Sixteen residues of a cytochrome P450 and the nanobody edits that face them

The target is a cytochrome P450 from a cyanobacterium, a member of a large family of heme enzymes; the chain used here is short and may be only one domain of the protein.

Target sequence: MFQDPTQGAIAPTHSPAPLPEHNYEYGRHMLFGTLSFVQITIKLLHKLNYAEPNDWSRPLPTGQPNEVMAILTKKVRID

The site combines strand residues R28, M30, F32, M69, I71 and T73 with a loop running from W56 to Q64, plus E67 and the helical pair N54 and D55. It offers a greasy surface, mainly M30, F32, L60, M69 and I71, bordered by the charged residues R28, R58 and E67. The binder is a nanobody, which meets the target through its three variable loops, CDR1, CDR2 and CDR3. Both chains are numbered sequentially from their first residue.

Starting nanobody: QVQLQESGGGLVQPGGSLRLSCAASGSVSRNNIMGWYRQTPGNQRELVATIFFNGRIYYADSLKGRFTISRENAENTVYLQMNSLKPEDTAIYYCKYIEFGRGRDYYDYWGQGTQVTVSS

The two are predicted to dock like this:
Amino acid sequence: MFQDPTQGAIAPTHSPAPLPEHNYEYGRHMLFGTLSFVQITIKLLHKLNYAEPNDWSRPLPTGQPNEVMAILTKKVRID
Amino acid sequence: QVQLQESGGGLVQPGGSLRLSCAASGSVSRNNIMGWYRQTPGNQRELVATIFFNGRIYYADSLKGRFTISRENAENTVYLQMNSLKPEDTAIYYCKYIEFGRGRDYYDYWGQGTQVTVSS
């Protein structure tokens, strides 16, 4: 006489463990150029999903002829 | 929120020197642009010099070599060293502070001005 060893495995998974925390840092991008260059670059970075256009400052004249700058403060993952 | 106090103006002979100071206080951030402008009666304020929070400096072309802007970040103070002064440098000198907010906005603050008079 033999016994059937078909006792089922304990099912179900528990909730997944929390994901590990990641290290972040804040930085600033300073973008200098003609108004056209600055505007086009902001649009390209948006197309690449890097930053929203409204996250950039308005263009600020630098004091050099035909030069403006804009600033983006951005949080980035470093690990 | 930001207050600016200029000092160091006065009367000086042609060829002389002055050093202007501008101290920023209140809700000052490290991410700012500071500079000096000057104004004669009946004219718009004109840029003299600017210093960015990353250390970039700009001078108006006509003043290059005679004026030097510098910054002491621990005290939020900028200086304008003015050498070889000429009568045409006579003006009210204003300190300017620009603070970047989040997103699109930036905000300008102006000092009360300090008089520089270059006369024999």
């Amino acid at each position: 006489m033999f016994q059937d060893p078909t006792q089922g495995a304990i099912a179900p998974t528990h909730s997944p463990a929390p994901l590990p925390e990641h290290n972040y840092e804040y930085g600033r991008h300073m973008l200098f150029g003609t108004l056209s260059f600055v505007q086009i670059t902001i649009k390209l970075l948006h197309k690449l999903n890097y930053a929203e256009p409204n996250d950039w400052s308005r263009p600020l004249p630098t004091g050099q002829p035909n030069e403006v700058m804009a600033i983006l403060t951005k949080k980035v993952r470093i690990d | 929120q930001v207050q600016l106090q200029e000092s160091g103006g006065g009367l000086v002979q042609p060829g002389g020197s002055l050093r202007l100071s501008c101290a920023a206080s209140g809700s000052v951030s490290r991410n700012n642009i500071m500079g000096w402008y000057r104004q004669t009666p009946g004219n718009q304020r004109e840029l003299v010099a600017t210093i960015f929070f990353n250390g970039r400096i700009y001078y108006a072309d006509s003043l290059k070599g005679r004026f030097t802007i510098s910054r002491e970040n621990a005290e939020n103070t900028v200086y304008l060293q003015m050498n070889s002064l000429k009568p045409e440098d006579t003006a009210i000198y204003y300190c300017k502070y620009i603070e970047f907010g989040r997103g699109r906005d930036y905000y300008d603050y102006w000092g009360q001005g300090t008089q520089v008079t270059v006369s024999s």

Every structure and outcome below is computed, not measured, so real binding could differ. Each variant is built on the baseline, the best design so far, and its edits are carried forward only if it ranks better.

1. The first variant makes one edit in CDR2, R56D. It is predicted to bind far worse, and the baseline stands. In the baseline, binder R56 lies against target F32 and forms a salt bridge with target E67. The model gives no reliable placement for D56. The likely problem is charge: an acid here would face the acidic E67 and repel it where arginine attracts.

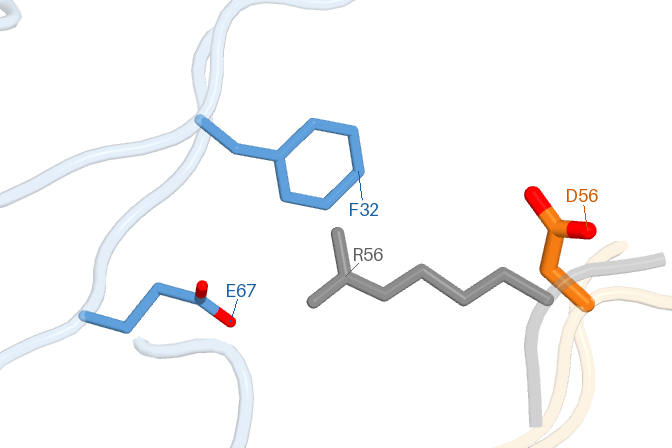
Close-up of R56D laid onto the earlier design's pose, with the old side chain in gray, the new one in orange and target residues F32 and E67 in blue. The close-ups each come from a single predicted structure, whose polar contacts are dashed; the text goes by what most predictions agree on, which may be fewer bonds.

2. This variant pairs F53W in CDR2 with Y106E in CDR3. By the model it is much less likely to bind, so neither edit is kept. F53 had covered target R28, M30 and I71, while Y106 sat on R58 and L60 and its side chain hydrogen-bonded to the backbone of P59. Neither new side chain is placed with confidence. Glutamate lacks the aromatic ring that covered L60, which may be part of the cost, but the two edits cannot be separated here.

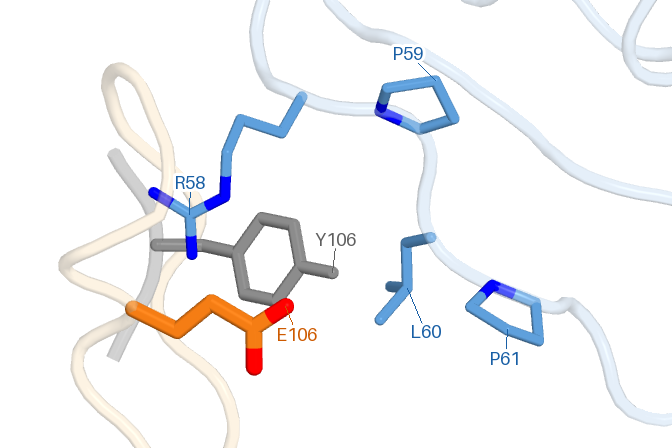
Close-up of Y106E laid onto the earlier design's pose, with target residues R58, P59, L60 and P61.

3. The single edit here is N31G, in CDR1. The variant comes out level with the baseline in the prediction, and the baseline is retained. N31 had touched target R28 and hydrogen-bonded to it; G31 still reaches R28 through a backbone hydrogen bond. Elsewhere, binder I33 gains contact with M69, while F100 loses L60 but picks up a backbone hydrogen bond to R28. The surviving link to R28 probably explains why so little changes.

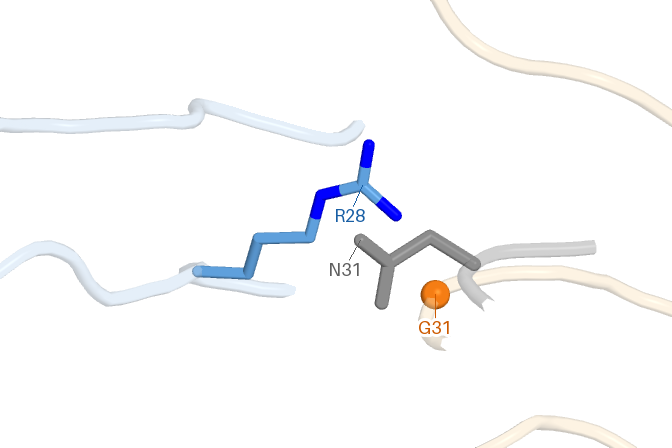
Close-up of N31G beside target residue R28.

4. Two CDR3 edits come together, G101R and R104H. The variant ranks worse, and the baseline is unchanged. G101 had no lasting contact with the target, whereas R104 lay against N54 and R58 and paired with R58 backbone to backbone. Neither replacement has a dependable modelled position, so the contacts do not show which edit does the harm, or how.

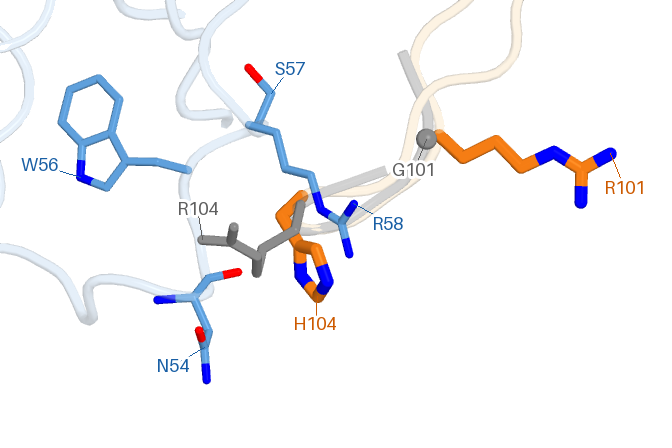
Close-up of G101R and R104H, with target residues N54, W56, S57 and R58.

5. Here CDR2 carries Y58V alone. The variant is a better predicted binder and becomes the new baseline. Y58 had rested on target G63 and Q64, with a side-chain hydrogen bond to the backbone of G63. V58 gives up that bond but keeps both packing contacts, and I33 now reaches M69. A plausible reading is that a compact, greasy side chain suits this spot well enough that the tyrosine's polar group is not needed.

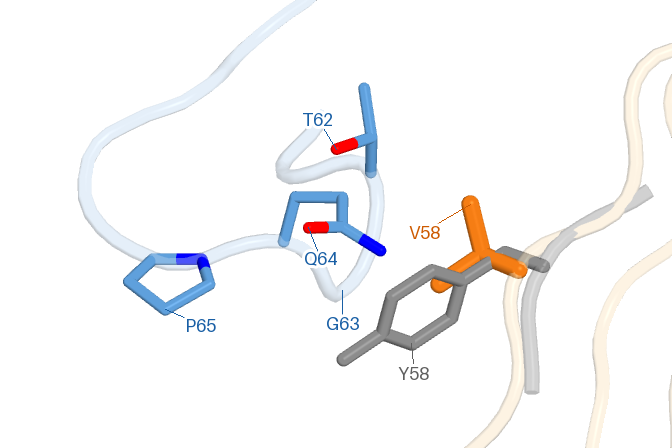
Close-up of Y58V, with target residues T62, G63, Q64 and P65.

6. I33V in CDR1 is combined with N54F in CDR2. This variant comes out behind in the prediction, and V58 remains the latest accepted edit. V33 loses the contact I33 had with target M69. F54 trades N54's contact with M30 for F32 and M69, but the whole pose shifts: F52 leaves M30 and M69, and binder R30 ends up near target R28. Those two positive charges should repel, a possible part of the penalty.

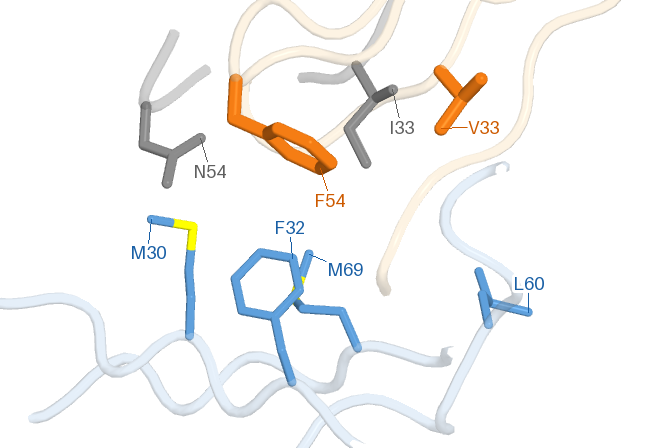
Close-up of I33V and N54F, with target residues M30, F32, L60 and M69.

7. I33V returns, now alongside F53P in CDR2. The variant is predicted to bind better, and both edits join the baseline. On paper the contacts thin out: V33 only grazes L60, and P53 keeps M30 but gives up R28 and I71. In exchange, V58 reaches T62 and F100 settles on M69. Proline's rigidity may help hold the loop, though the contacts do not prove it, and the gain belongs to the pair.

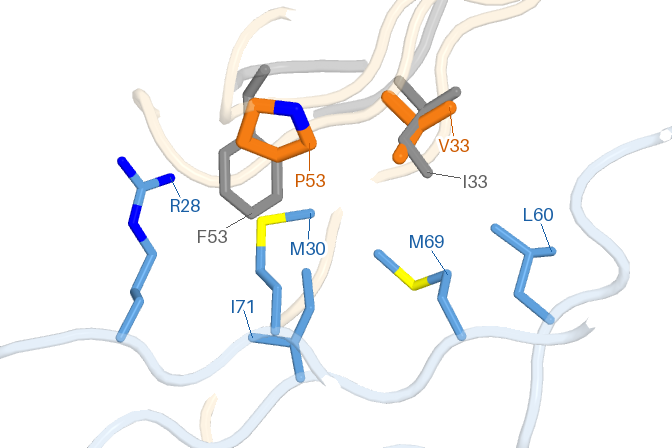
Close-up of I33V and F53P, with target residues R28, M30, L60, M69 and I71.

8. Two phenylalanines are trimmed, F52L in CDR2 and F100V in CDR3. The variant ranks far worse, and the baseline holds. F52 had covered target F32, T62 and M69; F100 had covered S57, L60, M69 and I71. The model cannot settle either smaller side chain. Losing two aromatic rings from a greasy surface is the simplest explanation, with the blame undivided.

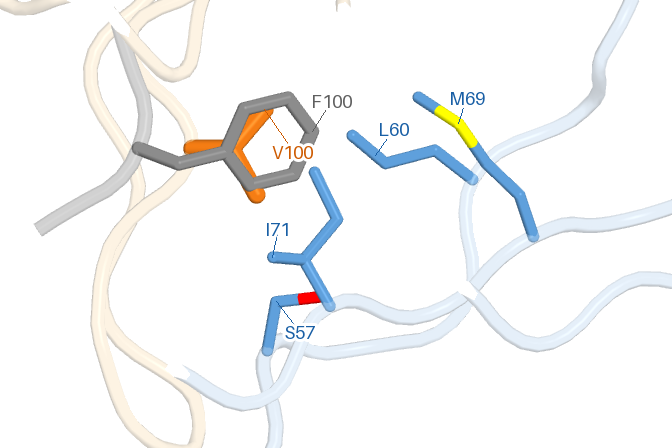
Close-up of F100V, with target residues S57, L60, M69 and I71.

9. This variant joins P53V in CDR2 to Y106H in CDR3. It is a much poorer predicted binder, and neither edit is adopted. V53 touches both R28 and M30, slightly more than P53 did. H106, however, keeps only R58, losing L60 and the hydrogen bond to the P59 backbone, and F100 also comes away from L60. The weakened cover over L60 probably matters, although the edits were not tested apart.

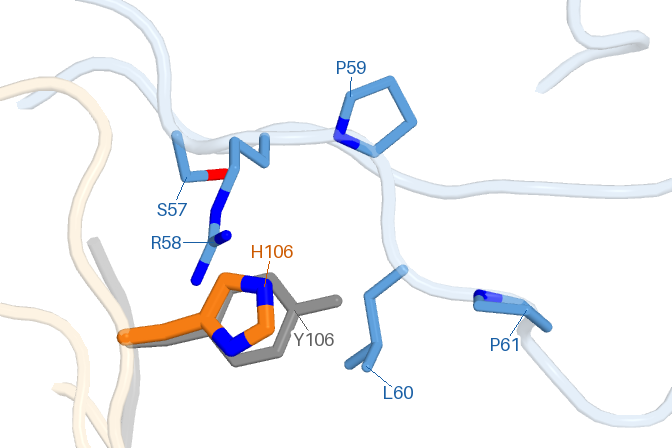
Close-up of Y106H, with target residues S57, R58, P59, L60 and P61.

10. Two CDR3 edits are made, F100A and D105E. By the model, the variant is far less likely to bind, and the baseline stays put. F100 had filled the space among S57, L60, M69 and I71, and D105 had formed a salt bridge with target R58. Neither new residue is placed with confidence. Alanine is too small to replace the ring's contacts, a likely cost; whether the longer acid adds to it is unknown.

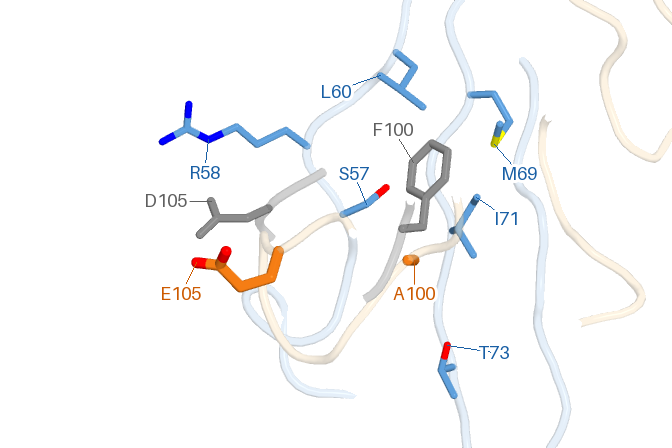
Close-up of F100A and D105E, with target residues S57, R58, L60, M69, I71 and T73.

11. The neighboring CDR3 residues change together, I98V and E99K. The variant comes out ahead in the prediction, and both edits are carried forward. V98 makes only marginal contact with L60, where I98 had packed, and position 99 has no stable target contact before or after. Around them, V33 now meets L60, F52 meets M30 and Y106 meets P59, while V58 loses T62. These small rearrangements do not clearly explain the gain, nor say which edit earns it.

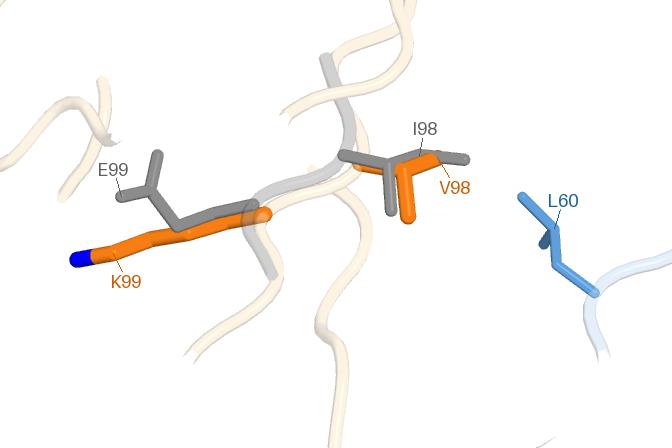
Close-up of I98V and E99K, with target residue L60.

12. N54Y in CDR2 is paired with F100L in CDR3. The variant is predicted to bind far worse, and the baseline is kept. Y54 looks productive, adding contact and a hydrogen bond with target R28 while keeping M30, and binder R102 gains a salt bridge with D55. But L100 holds only S57 and I71, losing L60 and M69, and R104 loses its backbone pairing with R58. Leucine's lack of an aromatic ring may be what costs most, though the pairing leaves doubt.

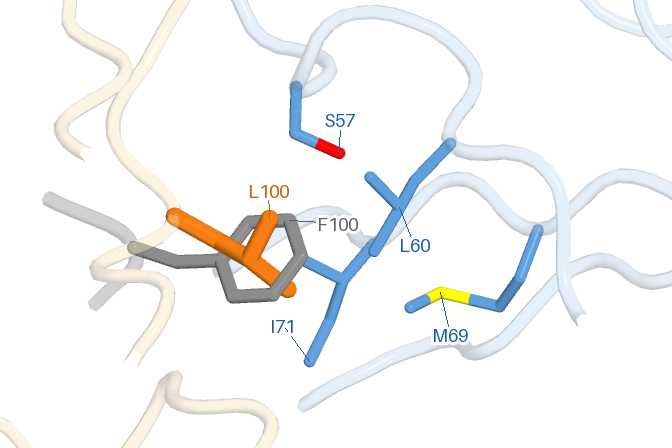
Close-up of F100L, with target residues S57, L60, M69 and I71.

13. Tyrosine enters twice, as P53Y in CDR2 and R104Y in CDR3. The variant ranks worse, leaving the baseline as it was. Y53 hydrogen-bonds to R28 but no longer touches M30. Y104 keeps the backbone pairing with R58 and adds one with N54, yet its side chain covers only R58, where R104 had covered both. The lost greasy contact with M30 could contribute, but the contacts alone do not settle it.

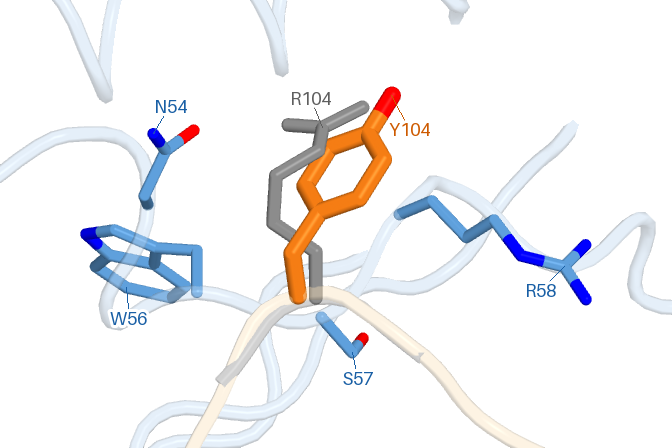
Close-up of R104Y, with target residues N54, W56, S57 and R58.

14. The edits are N54M in CDR2 and Y106D in CDR3. This variant falls far behind in the prediction, and neither is kept. N54 had touched M30. Y106 had lain across R58, P59 and L60, with its backbone bonded to R58 and its side chain to the backbone of P59. Neither replacement has a trustworthy pose. Aspartate is small and charged, a poor substitute for an aromatic ring over L60, but M54 may share the blame.

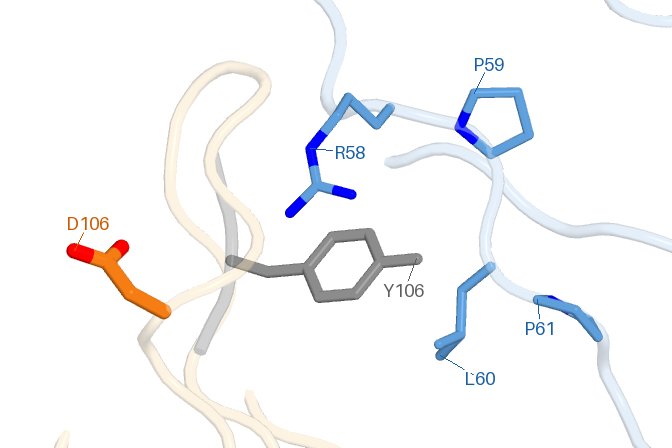
Close-up of Y106D laid onto the earlier design's pose, with target residues R58, P59, L60 and P61.

15. Y106N is tested on its own. It is a far poorer predicted binder, and the baseline remains. N106 makes a side-chain hydrogen bond to the backbone of R58, but all of tyrosine's packing on R58, P59 and L60 disappears. Nearby, R102 gains a salt bridge with D55, while R104 loses its backbone pairing with R58. With no second edit involved, the loss follows from this substitution, most likely because asparagine cannot replace the ring.

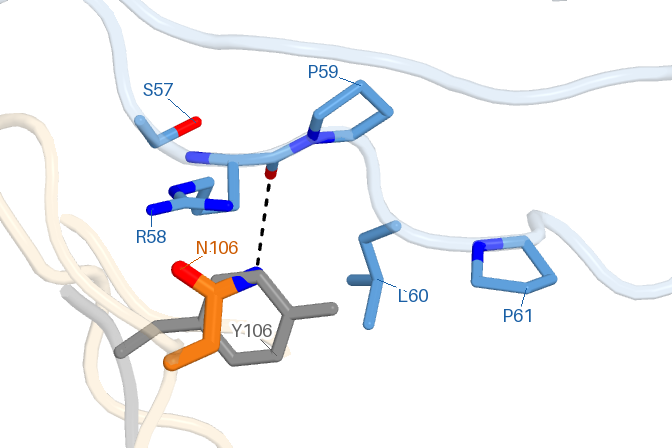
Close-up of Y106N, with target residues S57, R58, P59, L60 and P61.

16. The edit is G103L, in CDR3. The variant is predicted to bind far worse, and the baseline is not replaced. G103 sits close to target N54, D55, W56 and S57 without firm contact, and L103 gains none. Meanwhile F52 drops M30 and F100 drops L60. The likeliest cause is size: a bulky side chain in a tight spot may disturb its neighbors.

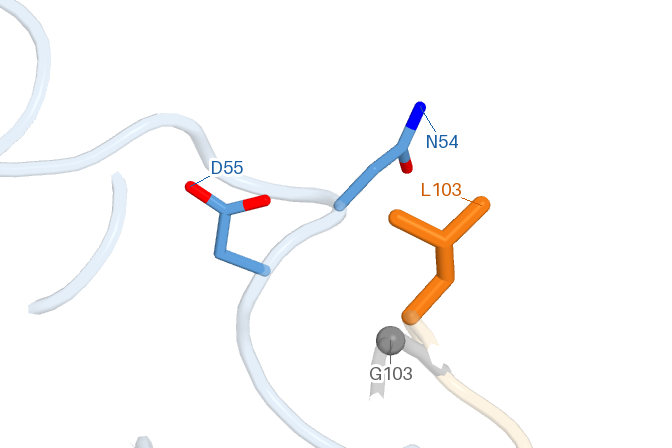
Close-up of G103L, with target residues N54 and D55.

The best design overall is the variant from paragraph 11, which carries I33V, F53P, Y58V, I98V and E99K. It is predicted to bind far better than the starting nanobody, with moderate confidence in its modelled interface.

Final nanobody: QVQLQESGGGLVQPGGSLRLSCAASGSVSRNNVMGWYRQTPGNQRELVATIFPNGRIVYADSLKGRFTISRENAENTVYLQMNSLKPEDTAIYYCKYVKFGRGRDYYDYWGQGTQVTVSS

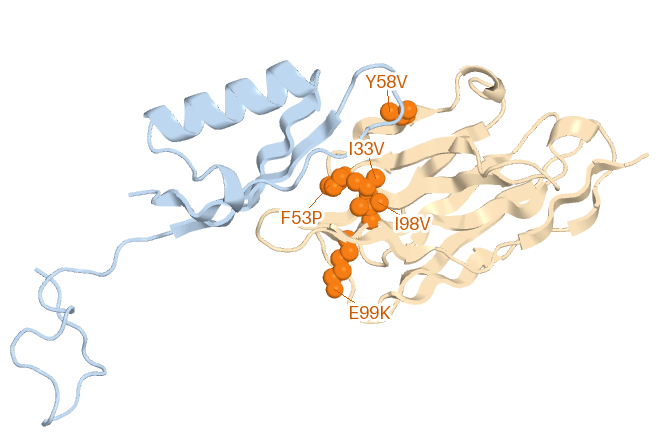
The whole final complex, with the target in pale blue, the binder in pale orange and the side chains that differ from the start as orange spheres.

What this target wants, as far as the predictions go, is an aromatic core with matched charges at its rim. Y106 has the clearest support: asparagine alone is far worse there, and glutamate, histidine and aspartate all fail in pairs, so the predictions favor keeping tyrosine over R58, P59 and L60. F100 should probably stay aromatic against L60, M69 and I71, since valine, alanine and leucine all appear in far worse variants, though never alone. F52 likely belongs to the same core, on thinner evidence.

At the rim, R56 should keep its positive charge toward E67; an acid there is strongly disfavored. D105 meets R58 with the opposite charge and is best left alone, although its one replacement came with F100A. R104 also seems worth keeping, since both histidine and tyrosine appear in worse pairs. G103 needs to stay small.

Elsewhere there is more freedom. Position 58 favors a compact, greasy valine over tyrosine, and position 31 tolerates glycine. Proline at 53 arrived in a better pair, while tryptophan, valine and tyrosine there all sat in worse ones. N54 is safest unchanged, because phenylalanine, tyrosine and methionine each came in a losing pair. Valine at 33 appears in both a better and a worse pair, and the benefit of I98V with E99K remains shared and unexplained. The broader caution is that new hydrogen bonds or salt bridges did not rescue variants that lost greasy contact over L60.